Sequence variants of a minibinder against a Fibrobacterota phosphoesterase

The target was a phosphoesterase from Fibrobacterota, or possibly one domain of it, with the sequence: MKIGIVSDTHRNIEYLRTVTDFLVNRQKIVALYHLGDDYDDVKELEELYLEIVQVPGIYDSRYKSGKLAAKALETILGLNILLVHSFEKDAVEDDIVRSDIILYGHTHHYEMRLEDGRLYMNPGHLKGPLEKNMPPTFGLLTIMDREVIATIYSMQFKPVQTLELLRSEGGLYKAT

The starting design was a minibinder of 64 residues: MKYRVEYKVIDGKDYYYLYAEDGRFLQYVRFDNGKLDGIYFVSSESSWDVLALFLREVYYRRRR

A model of the two together, with the target as the first chain:
């Protein structure tokens, strides 16, 4: 089961469409997770009939007013995947300990690390060619019964970072 | 009862929305093919104890 991960698209619909086309047509994703900034950018993808799960950024008026859910816990093949825009602001201890994978954005810097059996992943931004000294990137999660493969891709559709992880009762760990 | 639960079907999936007595949206949950596969919280609300009570009511409604 493949899930596309994008964040911080900041009204750059051209980048969002380019990346989504690759994820749908070449990677065959079953859903796209959009981690905010801006929540409404995915409206430009309506004609694809793609399953989209999303959270708002912390400056969205609907985040502040509580009209949108700012935290999502998705269950895929028995894995709990937390979605938040700002890890620091929105992810509390109770959320973290219940999650196998934590997806976040906000910083515009891609990141992938494994800590205490838990995968932390920021797909980076799709705002423009350079933002906060970072090129645009996006993520892919491949979830199987015994394995998780997490990849950060460049806009040239080349892997920038890959983690191949095994699943266990104690969490995720690197394949030897 | 302090809470109110609403039910909707969106794209063939079952959604249950939890509201406080004063009408504030708190949480929603999604069922697909009879399985709970999504849980959603507003930013100021991460009460897993409230979720447990919420799900108890949701499963009661799903059984009839």
């Amino acid at each position: 089961m493949k899930i596309g991960i994008v964040s911080d698209t900041h009204r750059n619909i051209e980048y969002l469409r380019t990346v989504t086309d690759f994820l749908v047509n070449r990677q065959k994703i079953v859903a796209l997770y959009h981690l905010g900034d801006d929540y409404d950018d995915v409206k430009e993808l309506e004609e694809l009939y793609l399953e989209i799960v999303q959270v708002p950024g912390i400056y969205d008026s609907r985040y502040k007013s509580g009209k949108l859910a700012a935290k999502a816990l998705e269950t895929i093949l028995g894995l709990n995947i937390l979605l938040v825009h700002s890890f620091e602001k929105d992810a509390v201890e109770d959320d973290i300990v219940r999650s196998d994978i934590i997806l976040y954005g906000h910083t515009h810097h891609y990141e992938m690390r494994l800590e205490d059996g838990r995968l932390y992943m920021n797909p980076g931004h799709l705002k423009g060619p350079l933002e906060k000294n970072m090129p645009p990137t996006f993520g892919l999660l491949t979830i199987m019964d015994r394995e998780v493969i997490a990849t950060i891709y460049s806009m040239q559709f080349k892997p920038v970072q890959t983690l191949e992880l095994l699943r266990s009762e104690g969490g995720l760990y690197k394949a030897t | 009862m302090k809470y109110r639960v609403e039910y909707k079907v969106i794209d063939g999936k079952d959604y249950y929305y939890l509201y406080a007595e004063d009408g504030r949206f708190l949480q929603y949950v999604r069922f697909d093919n009879g399985k709970l596969d999504g849980i959603y919280f507003v930013s100021s609300e991460s009460s897993w104890d409230v979720l447990a009570l919420f799900l108890r009511e949701v499963y009661y409604r799903r059984r009839r």

The site centred on the target strand running from Ala70 to Thr75. It also took in the preceding loop, Gly66 to Ala69, the nearby Glu51 and Val53, and a helical patch formed by Asp94, Asp95 and Arg98. All structures, and all effects on binding, were computed rather than measured. Each step introduced one or more mutations into the running best, which at first was the starting design.

The first step was K13N/F41Q. Binder Lys13 had formed a salt bridge with target Glu51, while Phe41, on the binder's fourth strand, made backbone hydrogen bonds to target Ala70 and Lys71 and rested against the latter. The pair made predicted binding much weaker. The variant could not be placed reliably on the target, and the loss of the charge, the ring or both may have been responsible.

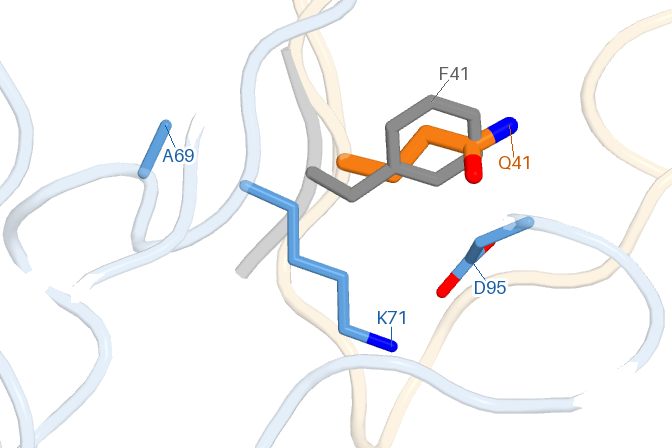
F41Q is overlaid on the earlier design's pose, with the old side chain in gray, the new one in orange and target Ala69, Lys71 and Asp95 in blue. The close-ups each come from a single predicted structure, whose polar contacts are dashed; the description keeps to bonds found in a majority of the models.

S46A altered a binder loop serine that had been hydrogen-bonded to target Lys71. The outcome was a large predicted gain in binding, and the variant became the running best. Ala46 had no persistent contact with the target, so the contacts did not explain the gain; an effect on the loop's conformation was one possibility.

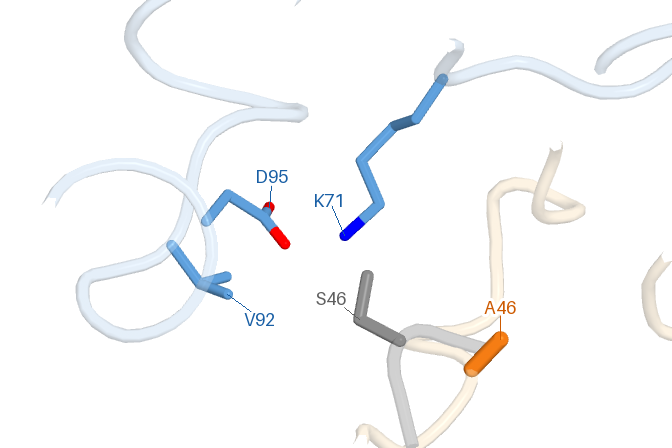
S46A is shown with target Lys71, Val92 and Asp95.

F41E/W48Q replaced binder Phe41, which lay against target Lys71, and the helix residue Trp48, which leaned on target Asp94 and Arg98 and hydrogen-bonded to Asp95. The computed consequence was greatly weakened binding. No reliable complex emerged, plausibly because polar side chains could not replace the aromatic packing, although the two effects were not separable.

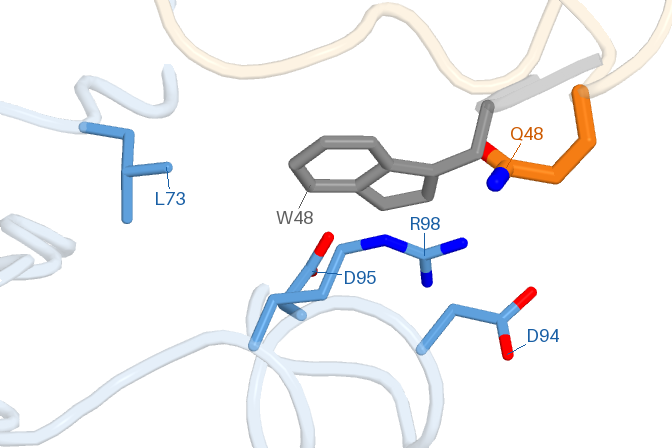
W48Q is overlaid on the earlier design's pose, near target Leu73, Asp94, Asp95 and Arg98.

Y40L changed a binder tyrosine that had touched target Ala69, Ala72 and Glu74 and hydrogen-bonded to the glutamate. It made modelled binding much weaker and left the binder's position uncertain. Leucine has neither a flat ring nor a hydroxyl, which suggested that hydrophobicity alone was insufficient here.

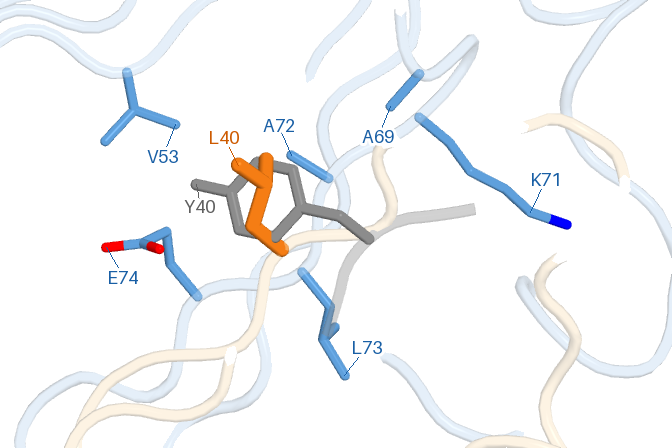
Y40L is shown with target Val53, Ala69, Ala72 and Glu74.

V42W enlarged a binder loop residue that had sat against target Gly66. The outcome was a large predicted loss of binding, with no dependable bound arrangement. The indole was probably too bulky to lie so close to the target loop.

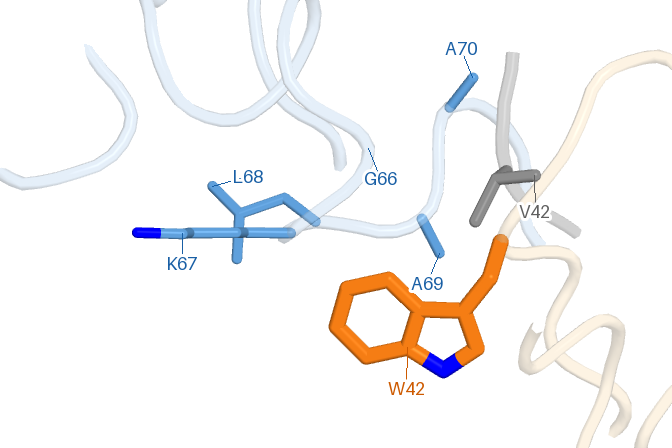
V42W is shown beside target residues Gly66 to Ala70.

In F25L/D37A, the binder residues replaced were Phe25, which had rested on target Ala69, and Asp37, whose backbone paired with target Thr75. The computed consequence was strengthened binding, and both mutations joined S46A in the running best. Leu25 only grazed target Gly66, and Ala37 kept the backbone bond. Binder Val42 gained contact with target Leu68 and Ala69, while binder Tyr40 lost its contact with that alanine. Either this repacking or the removal of a negative charge near the strand carrying target Glu74 may have helped.

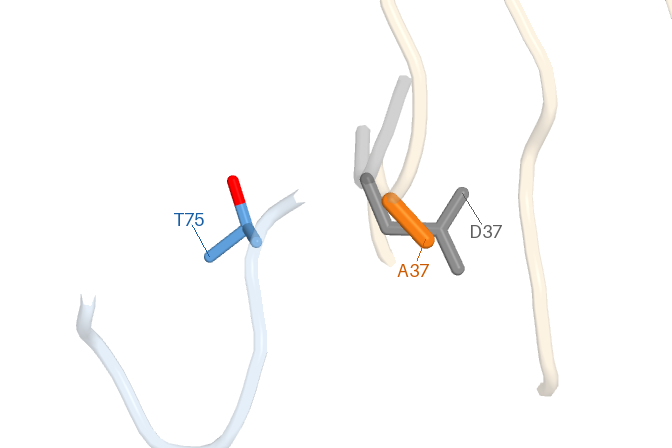
D37A is shown with target Thr75.

G38W added a side chain to the binder's fourth strand, where glycine had only brushed target Leu73 and Glu74. It made predicted binding much weaker, and no convincing complex was obtained. So large and rigid a ring may have held the paired strands apart.

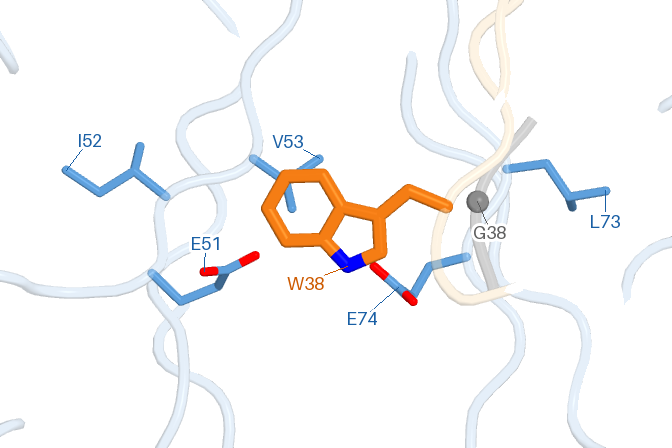
G38W is shown with target Glu51, Val53, Leu73 and Glu74.

G38A/W48D changed the same glycine together with binder Trp48, then in contact with target Leu73, Asp94, Asp95 and Arg98. The outcome was a large computed loss of binding. Ala38 touched the target as lightly as glycine had. Asp48 formed a salt bridge with target Arg98 but lay near the like charge of Asp94. Lost indole packing and charge repulsion seemed the likelier causes, and new contacts from binder Tyr40 to target Ala69 and binder Phe41 to target Arg98 did not compensate.

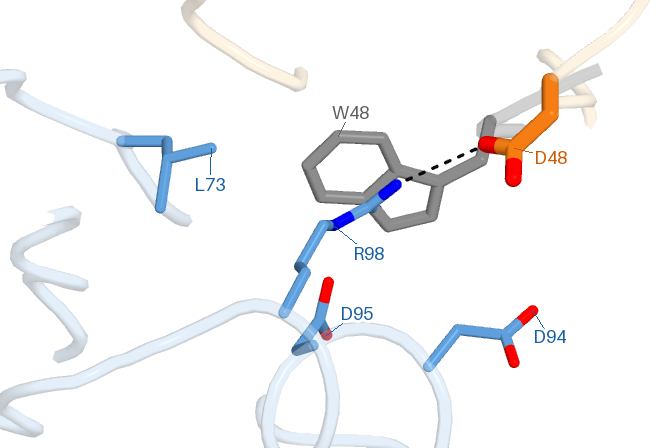
W48D is shown with target Leu73, Asp94, Asp95 and Arg98.

A37M/Y40W replaced binder Ala37, backbone-bonded to target Thr75, and binder Tyr40, which lay on target Ala72 and hydrogen-bonded to Glu74. The predicted consequence was weakened binding. Met37 kept the backbone bond, whereas Trp40 covered target Ala69 and Ala72 without bonding to Glu74. Binder Val42 also lost contact with target Gly66 and Leu68. These losses could account for the decline, though a cost from methionine was not excluded.

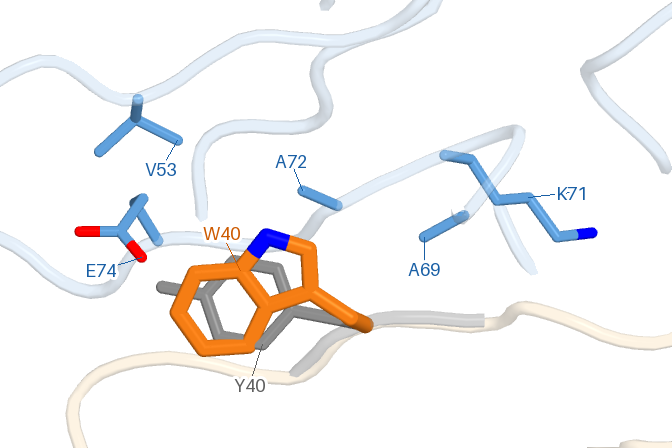
Y40W is shown with target Val53, Ala69, Ala72 and Glu74.

K13R/F41W exchanged the binder lysine paired with target Glu51 and the binder phenylalanine resting on target Lys71. It made modelled binding stronger, and both mutations were carried forward. Arg13 retained the salt bridge, and Trp41 kept the backbone bonds while extending its packing across target Lys71, Ala72 and Leu73. The broader aromatic surface was a plausible source of the gain, but arginine may also have contributed.

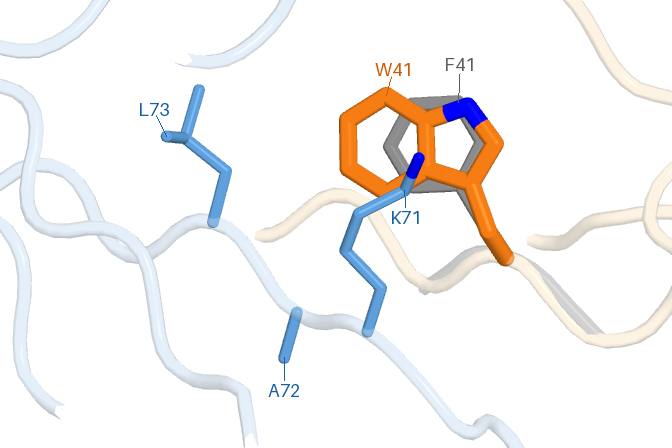
F41W is shown with target Lys71, Ala72 and Leu73.

Y59F removed a hydroxyl from a binder helix residue with no lasting target contact. The outcome was no real change in predicted binding, and the running best stood. Phe59 likewise stayed clear of the target, which probably explained the tolerance, although binder Val42 picked up a contact with target Lys67.

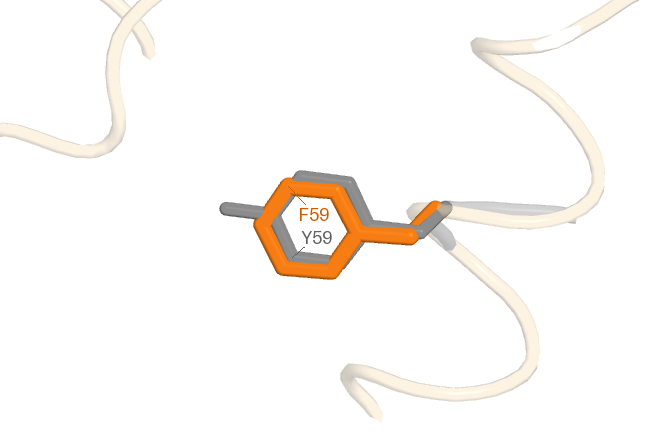
Y59F is shown, with no target residue near enough to be drawn.

R30H/Y40Q altered two binder partners of target Glu74: Arg30, which formed a salt bridge with it, and Tyr40, which hydrogen-bonded to it and lay on target Ala72. The computed consequence was greatly weakened binding. His30 scarcely reached the glutamate, while Gln40 kept the hydrogen bond but touched target Ala69 instead of Ala72. That bond was apparently not enough once both the salt bridge and the tyrosine ring were gone.

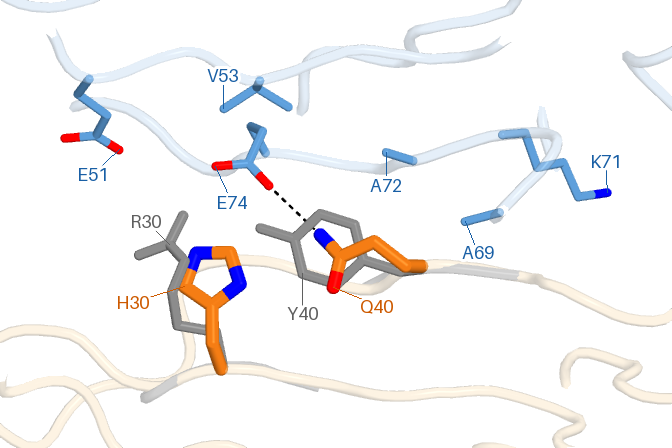
R30H and Y40Q are shown with target Glu51, Ala69, Ala72 and Glu74.

Y28F/R30G changed binder Tyr28, which had skimmed target Ala69, and again the arginine paired with target Glu74. It made predicted binding weaker. Phe28 settled against target Ala69 and binder Tyr40 against target Glu74, but Gly30 made no stable contact. The missing salt bridge was a likely cause, and glycine may also have loosened the binder's third strand.

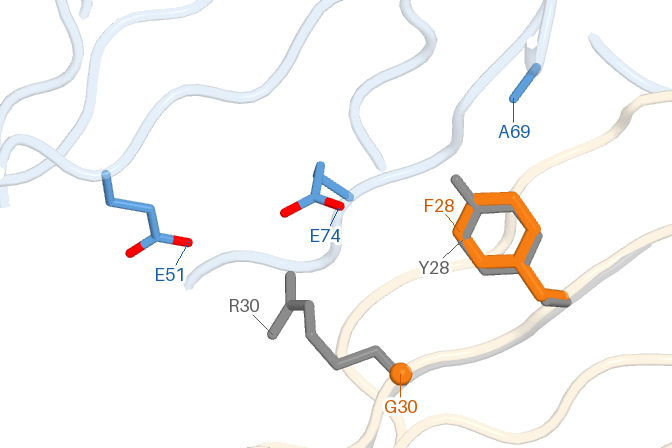
Y28F and R30G are shown with target Glu51, Ala69 and Glu74.

W41R/W48D replaced binder Trp41, which spanned target Lys71 to Leu73, and binder Trp48, which covered target Asp94, Asp95 and Arg98. The outcome was a large modelled loss of binding, and the binder found no well-defined position. Charged side chains seemed poor substitutes for the rings, even though both target patches carry charges.

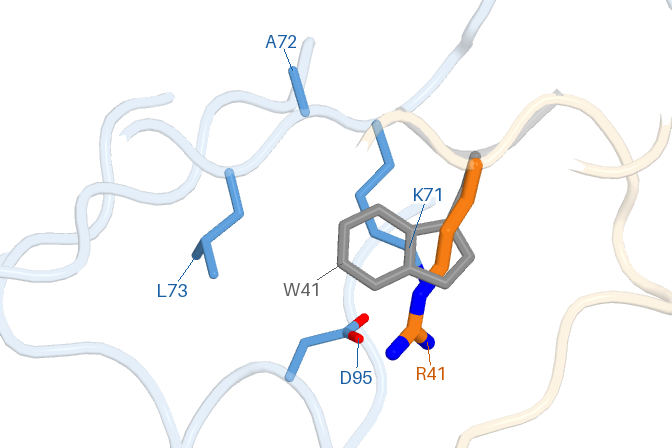
W41R is overlaid on the earlier design's pose, near target Lys71, Ala72, Leu73 and Asp95.

R13Y/G38L changed binder Arg13, the partner of target Glu51, and binder Gly38, in slight contact with target Leu73 and Glu74. The predicted consequence was preserved binding, and the running best was kept. Tyr13 hardly touched Glu51, while Leu38 lay against target Val53 and Glu74. Binder Arg30 moved its salt bridge from Glu74 to Glu51, and target Glu74 lost its hydrogen bond to binder Tyr40 and lay near the like charge of binder Asp32. Tyr40 also regained target Ala69, and binder Ile39 lost its packing against target Leu73. The gains and losses may have roughly cancelled.

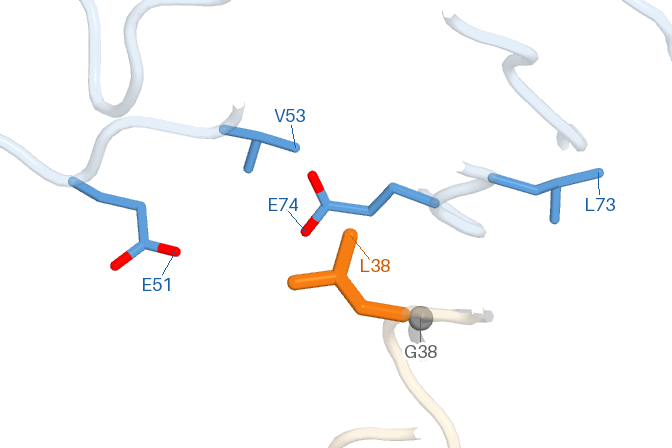
G38L is shown with target Glu51, Val53, Leu73 and Glu74.

W41Q, on its own, removed the binder indole lying across target Lys71, Ala72 and Leu73. It made computed binding much weaker. Gln41 retained the backbone bonds but packed only against Lys71, which suggested that this position contributed through side-chain coverage as well as strand pairing.

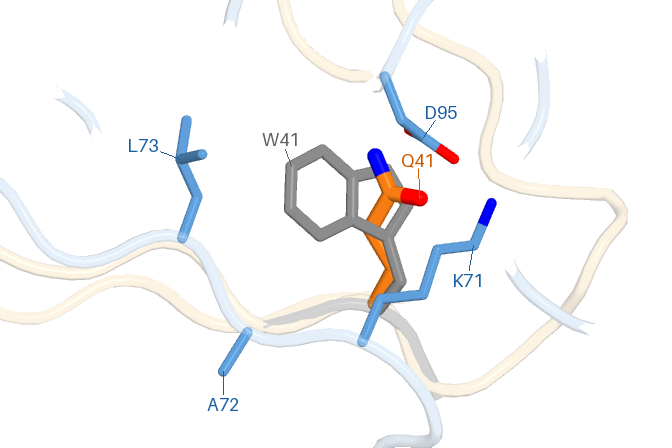
W41Q is shown with target Lys71, Ala72, Leu73 and Asp95.

V42L/W48R replaced binder Val42, then touching target Gly66 and Ala69, and binder Trp48, seated on the target's helical patch. The outcome was a predicted loss of binding. Leu42 contacted the whole target stretch from Gly66 to Ala69. Arg48 lay against target Asp94 and formed a salt bridge with it, but the contacts with Asp95 and Arg98 disappeared. Their loss probably outweighed any benefit from leucine, which was not tested alone.

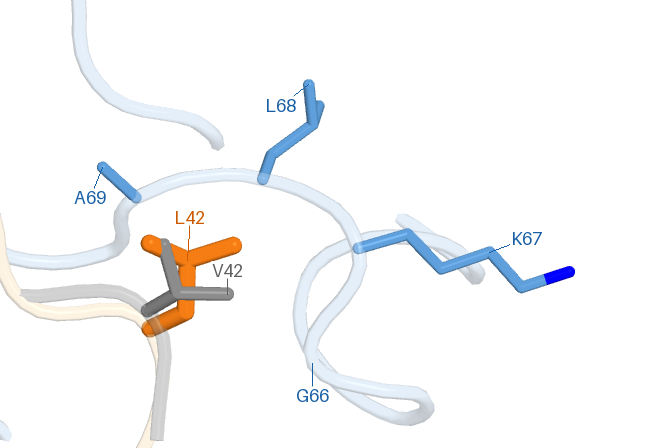
V42L is shown with target Gly66, Lys67, Leu68 and Ala69.

L36S changed a residue of the binder's fourth strand that had only marginal contact with target Thr75. The modelled consequence was preserved binding, and the mutation was not retained. Ser36 was equally peripheral, so this side chain probably added little to the interface.

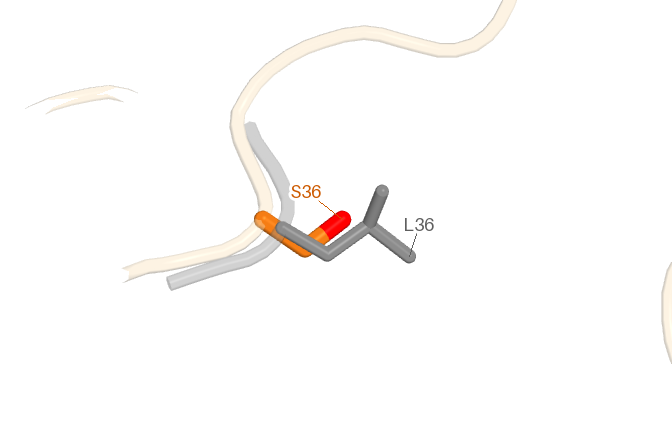
L36S is shown, with no target residue close enough to appear.

The best design overall carried K13R/F25L/D37A/F41W/S46A and was predicted to bind much more strongly than the starting design. Its sequence was: MKYRVEYKVIDGRDYYYLYAEDGRLLQYVRFDNGKLAGIYWVSSEASWDVLALFLREVYYRRRR

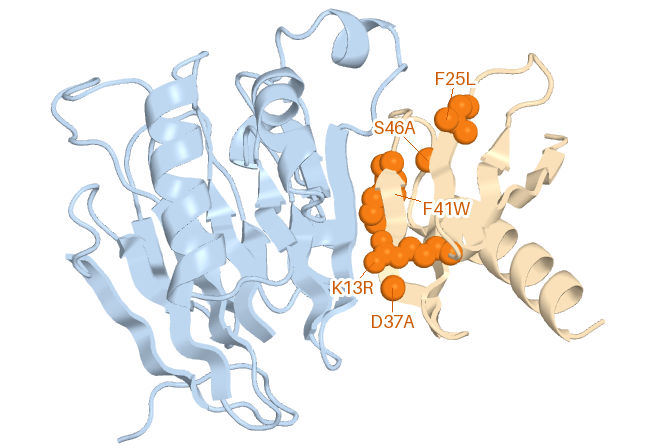
The whole final complex is shown with the target in pale blue, the binder in pale orange and the side chains that differ from the start as orange spheres.

Taken together, the predictions favored a binder that paired a strand with the target's Ala70 to Thr75 segment. In the confidently modelled final complex, the backbone of binder residue 37 bonded to target Thr75, that of 39 to target Leu73, and that of 41 to target Ala70 and Lys71. Aromatic side chains appeared to secure this pairing. The preferred binder residues were tyrosine at 40, to cover target Ala72 and hydrogen-bond to Glu74, a large ring such as tryptophan at 41, and tryptophan at 48, to lie on the helical patch and hydrogen-bond to target Asp95. Arginines at binder positions 30 and 13 complemented target Glu74 and Glu51, respectively, although the charge at 13 was dispensable in a variant that also carried Leu38.

Elsewhere on the binder, the predictions favored alanine over serine at 46, Leu25 and Ala37 as a pair, and a compact hydrophobic residue such as valine at 42, while positions 36 and 59 tolerated the substitutions tried. They argued against tryptophan at 38 or 42, against giving up Arg30, and against exchanging the rings at 40, 41 and 48 for non-aromatic side chains, even where the replacement offered a hydrogen bond or a salt bridge.